The target was lipoate--protein ligase from Halobacteriales: MSPRASRKIPDGKLVRVDLDVSDRIDRATITGDFFVEPPSARAAFETAIEGHPRTVDRDRLLDALAAVEATPIGFSIDDLADVTREALDG

The starting design was a 91-residue minibinder: HKLLTEKDMEKAMKVLEKVADKYPNLKLEEALDEALKELDFEDLSDEIVKTLRSYMSRYRKNGGKATPSFKEQFKQNIRDANAEKIREALQ

Modelled complex:
């Protein structure tokens, strides 16, 4: 099963999340037309999503994403948490 | 739809920067339109056009500067948009 979801943010940025899921999130890939600082933060956000049970709630995802030391540009960690839950619910 | 090659990405960044520098007082959409006319890329997907817009917008907000990191992220975003268009075509 390859859950995915995308969201168009009010300012027109696209955030798309693709997941490989078993009983846990085995892999997360985040794409779109956004930027992050530092550039390593994209992989760090992906890693923050990976490993959680497929039943992980939004607040747990948000806490993990908030721990990443980064400046997202054109999206928020709330957006990422929402899109990830949408992909899991899919 | 046209998929942008690595050469297309380099050309796009140069033209987007040049037009942004030349017309700092145009609205973003007007400046983007000027850049698209100069690039003369036909049949671009919506995601590719949005990615070009995002580059110009961020370039302007950075005071007319583009770091290597910023350029590489733009190129990756274009590669991802190319890949998404291919994925859609295979469905």
């Amino acid at each position: 099963m390859s859950p995915r979801a995308s969201r168009k943010i009010p300012d027109g940025k696209l955030v798309r999340v693709d997941l490989d899921v078993s009983d846990r999130i085995d892999r997360a890939t985040i794409t779109g037309d956004f930027f992050v600082e530092p550039p390593s933060a994209r992989a760090a956000f992906e890693t923050a999503i990976e490993g959680h049970p497929r039943t992980v709630d939004r607040d747990r995802l948000l806490d993990a994403l908030a721990a990443v030391e980064a400046t997202p540009i054109g999206f928020s960690i709330d957006d990422l948490a929402d899109v990830t839950r949408e992909a899991l619910d899919g | 739809h046209k998929l942008l090659t690595e050469k297309d990405m380099e050309k796009a960044m140069k033209v987007l920067e040049k037009v942004a520098d030349k017309y700092p007082n145009l609205k973003l959409e007007e400046a983007l339109d000027e850049a698209l006319k100069e690039l003369d890329f036909e049949d671009l997907s919506d995601e590719i056009v949005k990615t070009l817009r995002s580059y110009m917008s961020r370039y302007r907000k950075n005071g007319g500067k583009a770091t290597p990191s910023f350029k590489e992220q733009f190129k990756q975003n274009i590669r991802d948009a190319n890949a998404e268009k291919i994925r859609e075509a295979l469905q």

The binder laid its third and fourth helices across a site built largely of strands. There the target presented basic side chains (Arg4, Lys8, Lys13, Arg16 and Arg42), a loop carrying Asp33, and a hydrophobic patch formed by Phe35 and Ile73. All structures and binding changes described here were computational predictions, not experimental observations. Each trial was compared with the parent, the best design up to that point.

The first trial, Glu47Gln, changed a helix 3 residue that rested against target Leu14 and formed a salt bridge with Arg16. The variant was predicted to bind far more weakly and had no reliable pose. Glutamine is about the size of glutamate, so the missing charge was the likely cause.

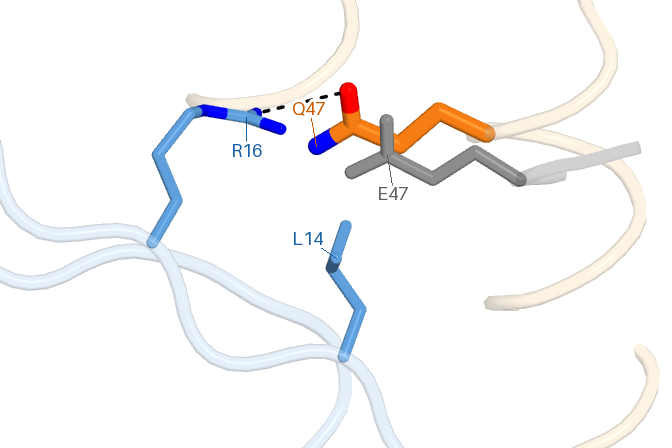
Glu47Gln beside target Leu14 and Arg16, with the old side chain gray, the new one orange and target residues blue. These views use one predicted model apiece and draw its polar contacts as dashes; some don't hold up in repeat predictions, and the text doesn't count them.

Arg87Leu, in helix 4, removed a positive charge close to target Arg4. It underperformed in silico, and the binder could not be placed with confidence. Relieving repulsion might have been expected to help, so the contacts did not explain this.

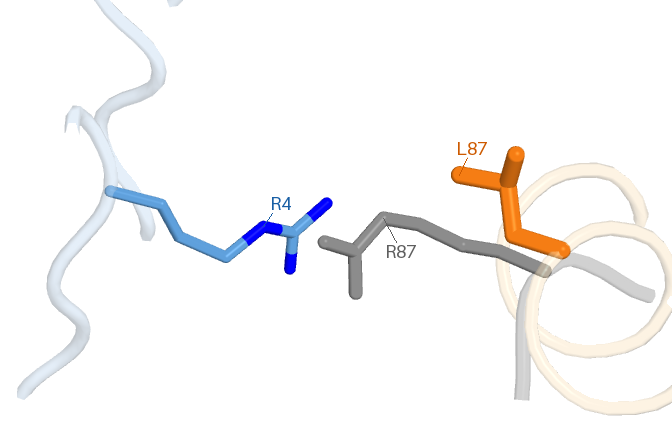
Arg87Leu near target Arg4.

Gln73Trp replaced a helix 4 glutamine that lay against target Phe35 and hydrogen-bonded to the Val36 backbone. It came out far behind in the prediction, with no settled pose. The bulky indole probably could not reproduce that bond.

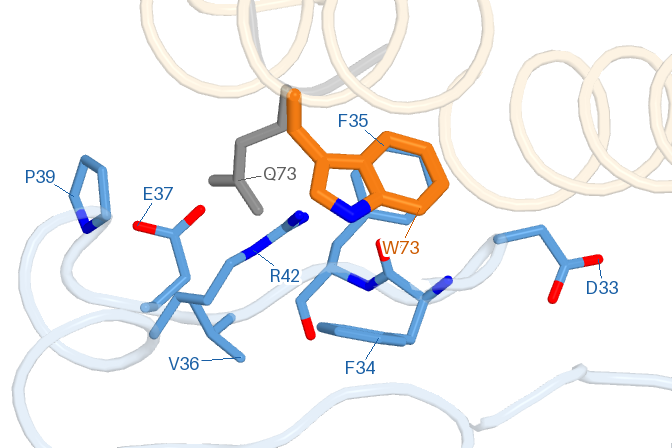
Gln73Trp superimposed on the parent's pose, near target Phe35 and Val36.

Thr51Tyr enlarged a helix 3 residue that only grazed target Asp33. The replacement was predicted to be harmful. Placement became uncertain, perhaps because the ring lacked room beside the loop.

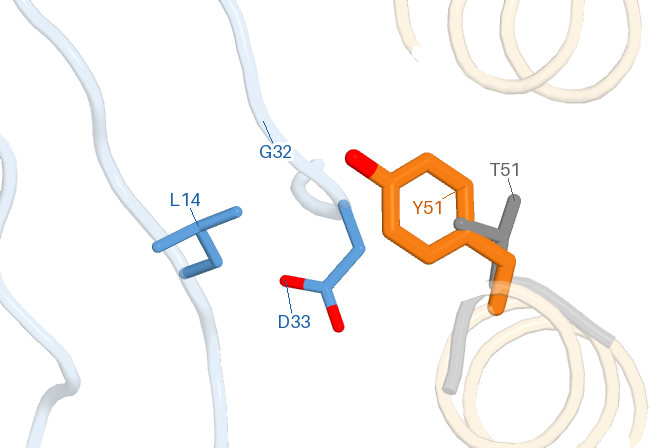
Thr51Tyr with target Leu14, Gly32 and Asp33.

Gln76Ala + Arg87Leu trimmed a helix 4 residue that brushed target Arg42 and again removed the charge near Arg4. The pair was predicted to weaken binding greatly, leaving no dependable pose. The loss exceeded that with Arg87Leu alone, suggesting that Gln76 contributed despite its marginal contact.

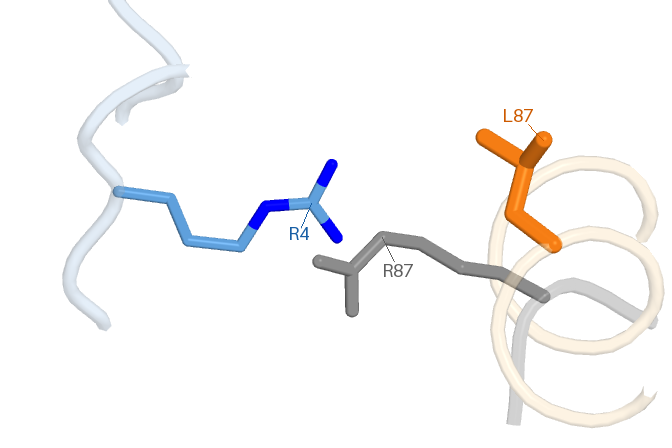
Arg87Leu, one of the pair, beside target Arg4.

Ser54Glu altered a helix 3 serine that hydrogen-bonded to target Lys13 and to both the side chain and backbone of Asp33. It underperformed badly in silico, and no convincing complex emerged. A longer, acidic side chain probably crowded and repelled Asp33.

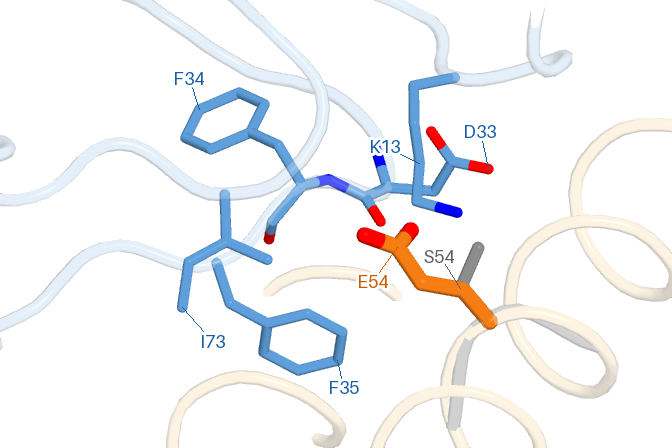
Ser54Glu overlaid on the parent's pose, near target Lys13 and Asp33.

Lys50Asp reversed a helix 3 charge in faint contact with target Lys8, Gly12 and Asp33. This variant was predicted to bind more tightly and became the parent. Asp50 formed a salt bridge with Lys8, which apparently outweighed its closeness to the like-charged Asp33.

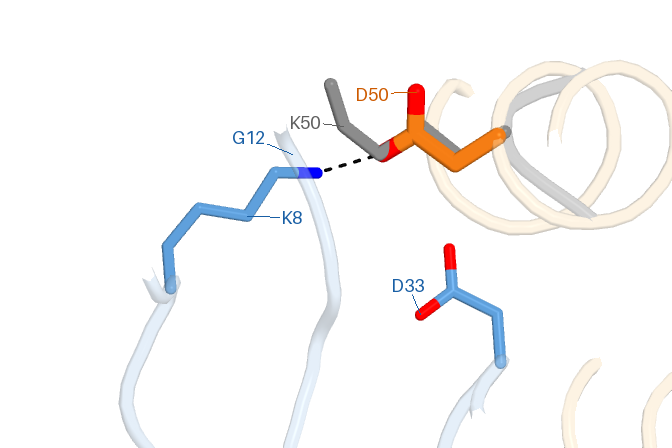
Lys50Asp with target Lys8, Gly12 and Asp33.

Ser57Glu changed a helix 3 residue that had no persistent contact with the target. It came out far ahead in the prediction and was carried forward. Glu57 formed a salt bridge with target Lys13, although Asp50 lost its bridge to Lys8 in this model. Glutamate seemed to supply the reach and charge that serine lacked.

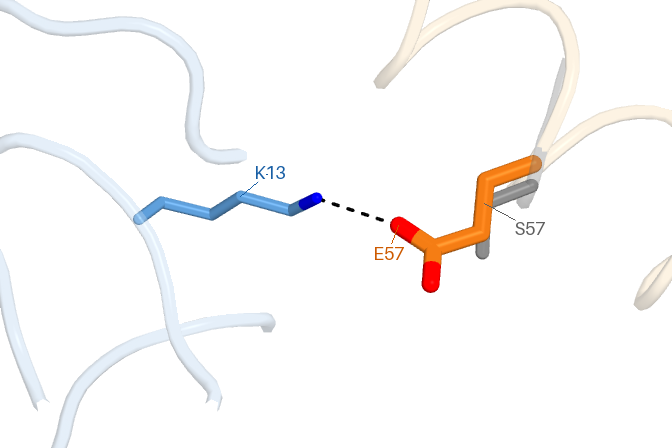
Ser57Glu beside target Lys13.

Asn77His replaced a helix 4 asparagine that sat against target Asp33 and hydrogen-bonded to Arg42 and the Phe34 backbone. Predicted binding was much weaker, and the pose was unresolved. An amide can donate and accept hydrogen bonds in a geometry that the ring probably could not match.

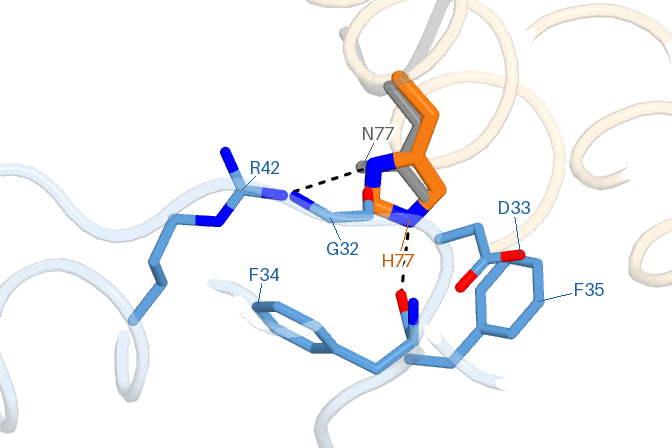
Asn77His among target Asp33, Phe34 and Arg42.

Ser54Arg + Gln76Trp enlarged both the serine bonded to target Lys13 and Asp33 and the glutamine at the edge of Arg42. Together they were predicted to be very harmful. No trustworthy pose remained; crowding was plausible, but neither replacement could be singled out.

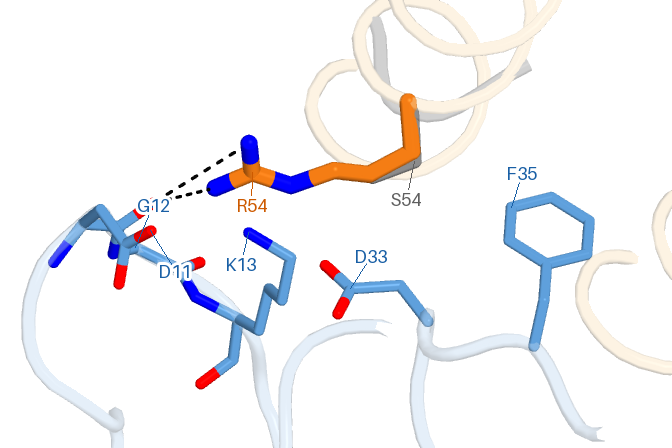
Ser54Arg near target Lys13, Asp33 and Phe35.

Ser69Trp put a large ring where helix 4 met target Pro39. It came out behind in the prediction. Tryptophan still touched Pro39 but found no new partner, so its bulk apparently bought nothing.

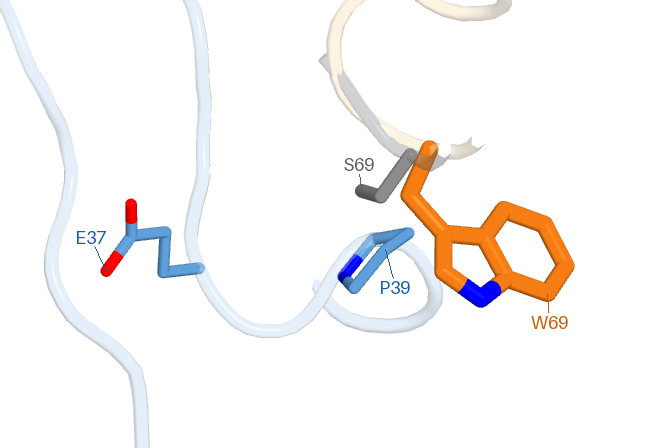
Ser69Trp with target Glu37 and Pro39.

Arg58Leu + Glu84Tyr changed a helix 3 arginine lying on target Phe35 and Ile73, and a helix 4 glutamate bridging Arg4 and Arg16. The variant underperformed severely in silico. Leu58 retained only Phe35, and Tyr84 leaned on Arg16 with both salt bridges gone. Those losses presumably outweighed new contacts from binder Phe70 to target Glu37 and Ile73, and a bridge from binder Arg87 to target Asp18.

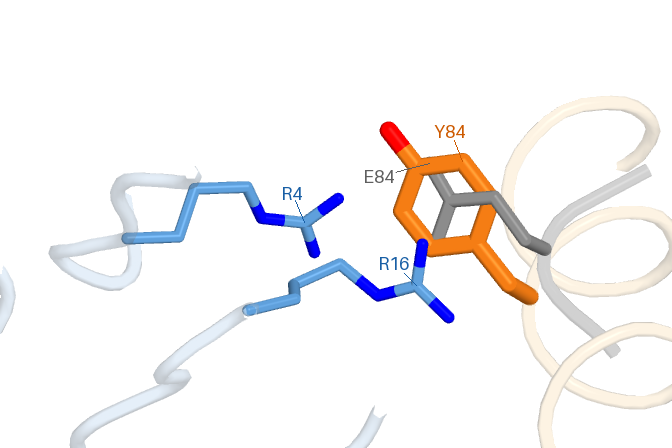
Glu84Tyr beside target Arg4 and Arg16.

Glu57Gln neutralized the partner of target Lys13. It was predicted to weaken binding sharply. Gln57 still hydrogen-bonded to the lysine, which argued that reach alone was insufficient and the charge mattered.

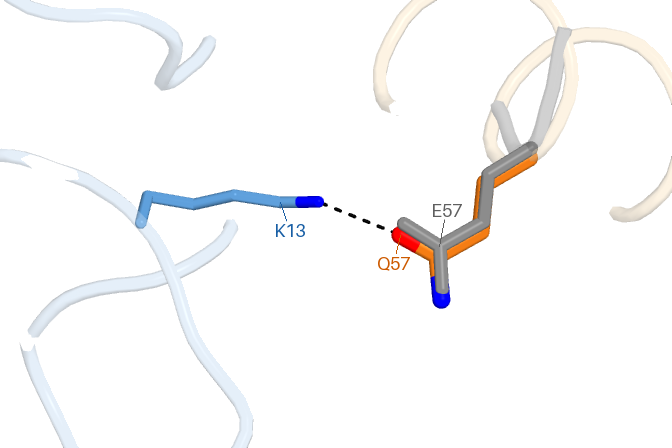
Glu57Gln next to target Lys13.

Arg58Leu + Phe70Met changed two residues touching target Phe35, the arginine also reaching Ile73. The pair outperformed the parent in silico and took its place. Leu58 contacted both target residues, while Met70, in helix 4, only skimmed Phe35. Binder Ser69 and Gln73 gained hydrogen bonds to target Glu37, and Gln73 also met Pro39. Helix 4 may have settled more closely, though neither replacement was tested alone.

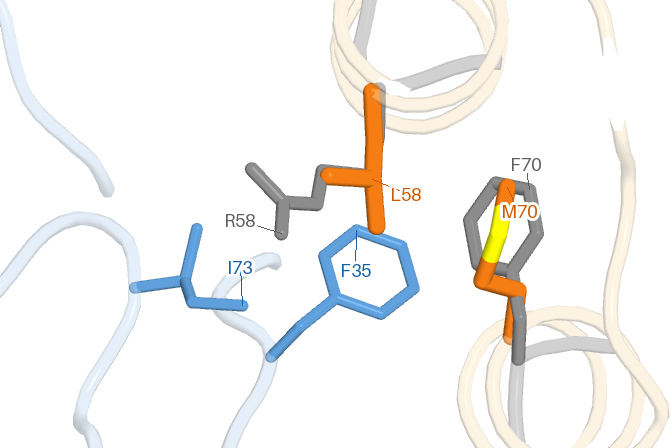
Arg58Leu + Phe70Met with target Phe35 and Ile73.

Gln73Leu + Arg87Tyr removed the glutamine that now engaged target Phe35, Val36, Glu37 and Pro39, along with the arginine resting against Arg4. The variant fell far behind in the prediction and lacked a credible pose. Leucine's inability to make the glutamine's hydrogen bonds was a likely factor, though the tyrosine may have contributed.

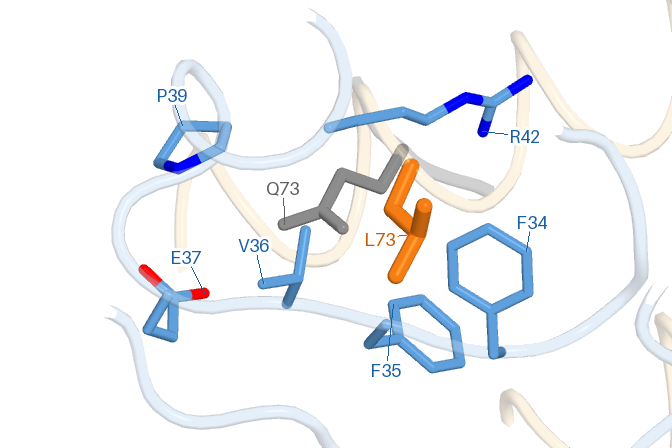
Gln73Leu superimposed on the parent's pose, near target Phe35, Val36, Glu37 and Pro39.

Leu58Trp enlarged the residue covering target Phe35 and Ile73. It was predicted to bind more weakly. Trp58 kept both contacts and reached target Glu37, while binder Gln73 gained packing against Val36 but lost its hydrogen bond to Glu37. The ring may have disturbed that polar network.

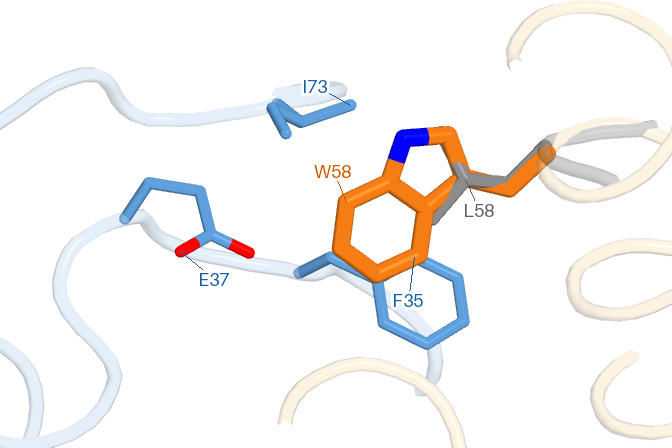
Leu58Trp among target Phe35, Glu37 and Ile73.

Asp50Leu + Glu84Ala removed two acids, the first paired with target Lys8 in this parent and the second with Arg4 and Arg16. The combination was predicted to be harmful. Leu50 lay against Lys8, and Ala84 scarcely reached Arg16. Binder Asn77 gained contact with target Gly32, but binder Arg53 and Arg87 now sat near target Lys13 and Arg16, respectively. Lost salt bridges and added repulsion probably shared the blame.

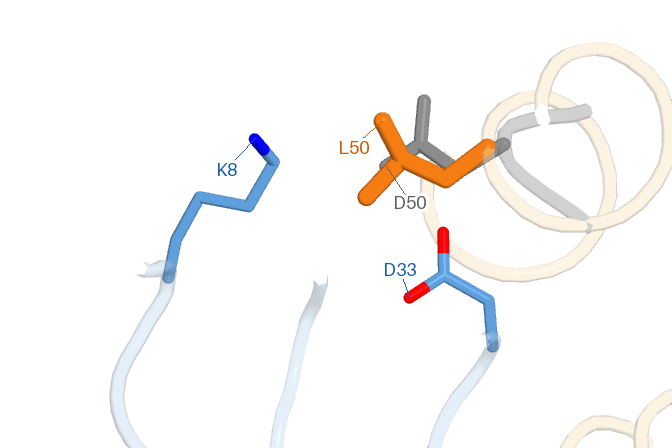
Asp50Leu with target Lys8 and Asp33.

Ser54Ile + Arg87Gln replaced the serine nestled against target Lys13 and Asp33 and the arginine beside Arg4. The variant underperformed by a wide margin in silico, with no well-defined pose. Losing the serine's hydrogen bonds would fit every trial at position 54, although its effect was not isolated here.

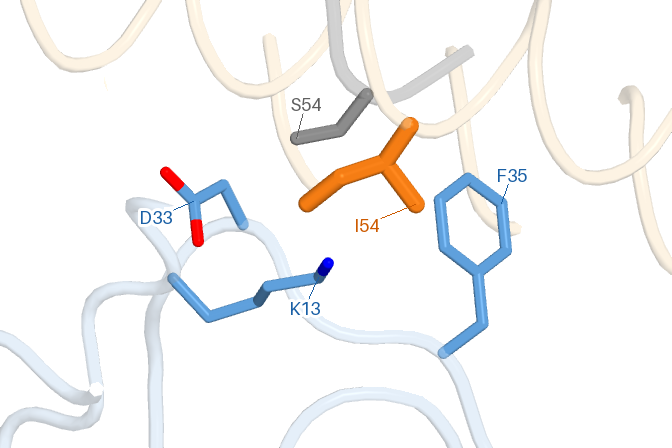
Ser54Ile near target Lys13, Asp33 and Phe35.

The best design carried Lys50Asp + Ser57Glu + Arg58Leu + Phe70Met and was predicted to bind far more tightly than the start, with a confidently modelled interface: HKLLTEKDMEKAMKVLEKVADKYPNLKLEEALDEALKELDFEDLSDEIVDTLRSYMELYRKNGGKATPSMKEQFKQNIRDANAEKIREALQ

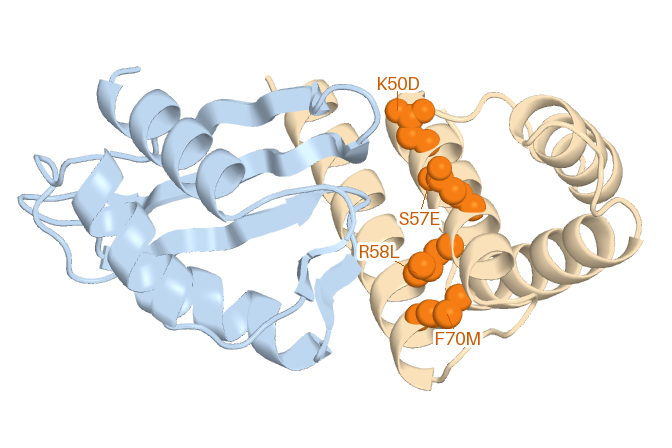
The final complex, with the target pale blue, the binder pale orange and side chains that differ from the start as orange spheres.

Against this target, the predictions favored acidic binder residues facing the basic side chains: Glu47 at Arg16, Asp50 at Lys8 and Glu57 at Lys13, with glutamine a poor substitute at 47 or 57. Binder Glu84 bridged Arg4 and Arg16 but was changed only in pairs, and Asp80 bridged Arg42 but was never varied. At the center, they favored keeping a small hydroxyl at 54 and amides at 73 and 77, hydrogen-bonded to the target stretch from Asp33 to Glu37. Near target Phe35, they preferred medium-sized hydrophobic residues, Leu58 together with Met70.

The predictions disfavored neutralizing the interface acids, enlarging Ser54, or introducing aromatic rings at binder positions 51, 58, 69, 73 and 77. Every variant lacking Gln76 or Arg87 also came out behind, so neither a faint contact nor an apparent charge clash marked a residue as safe to replace.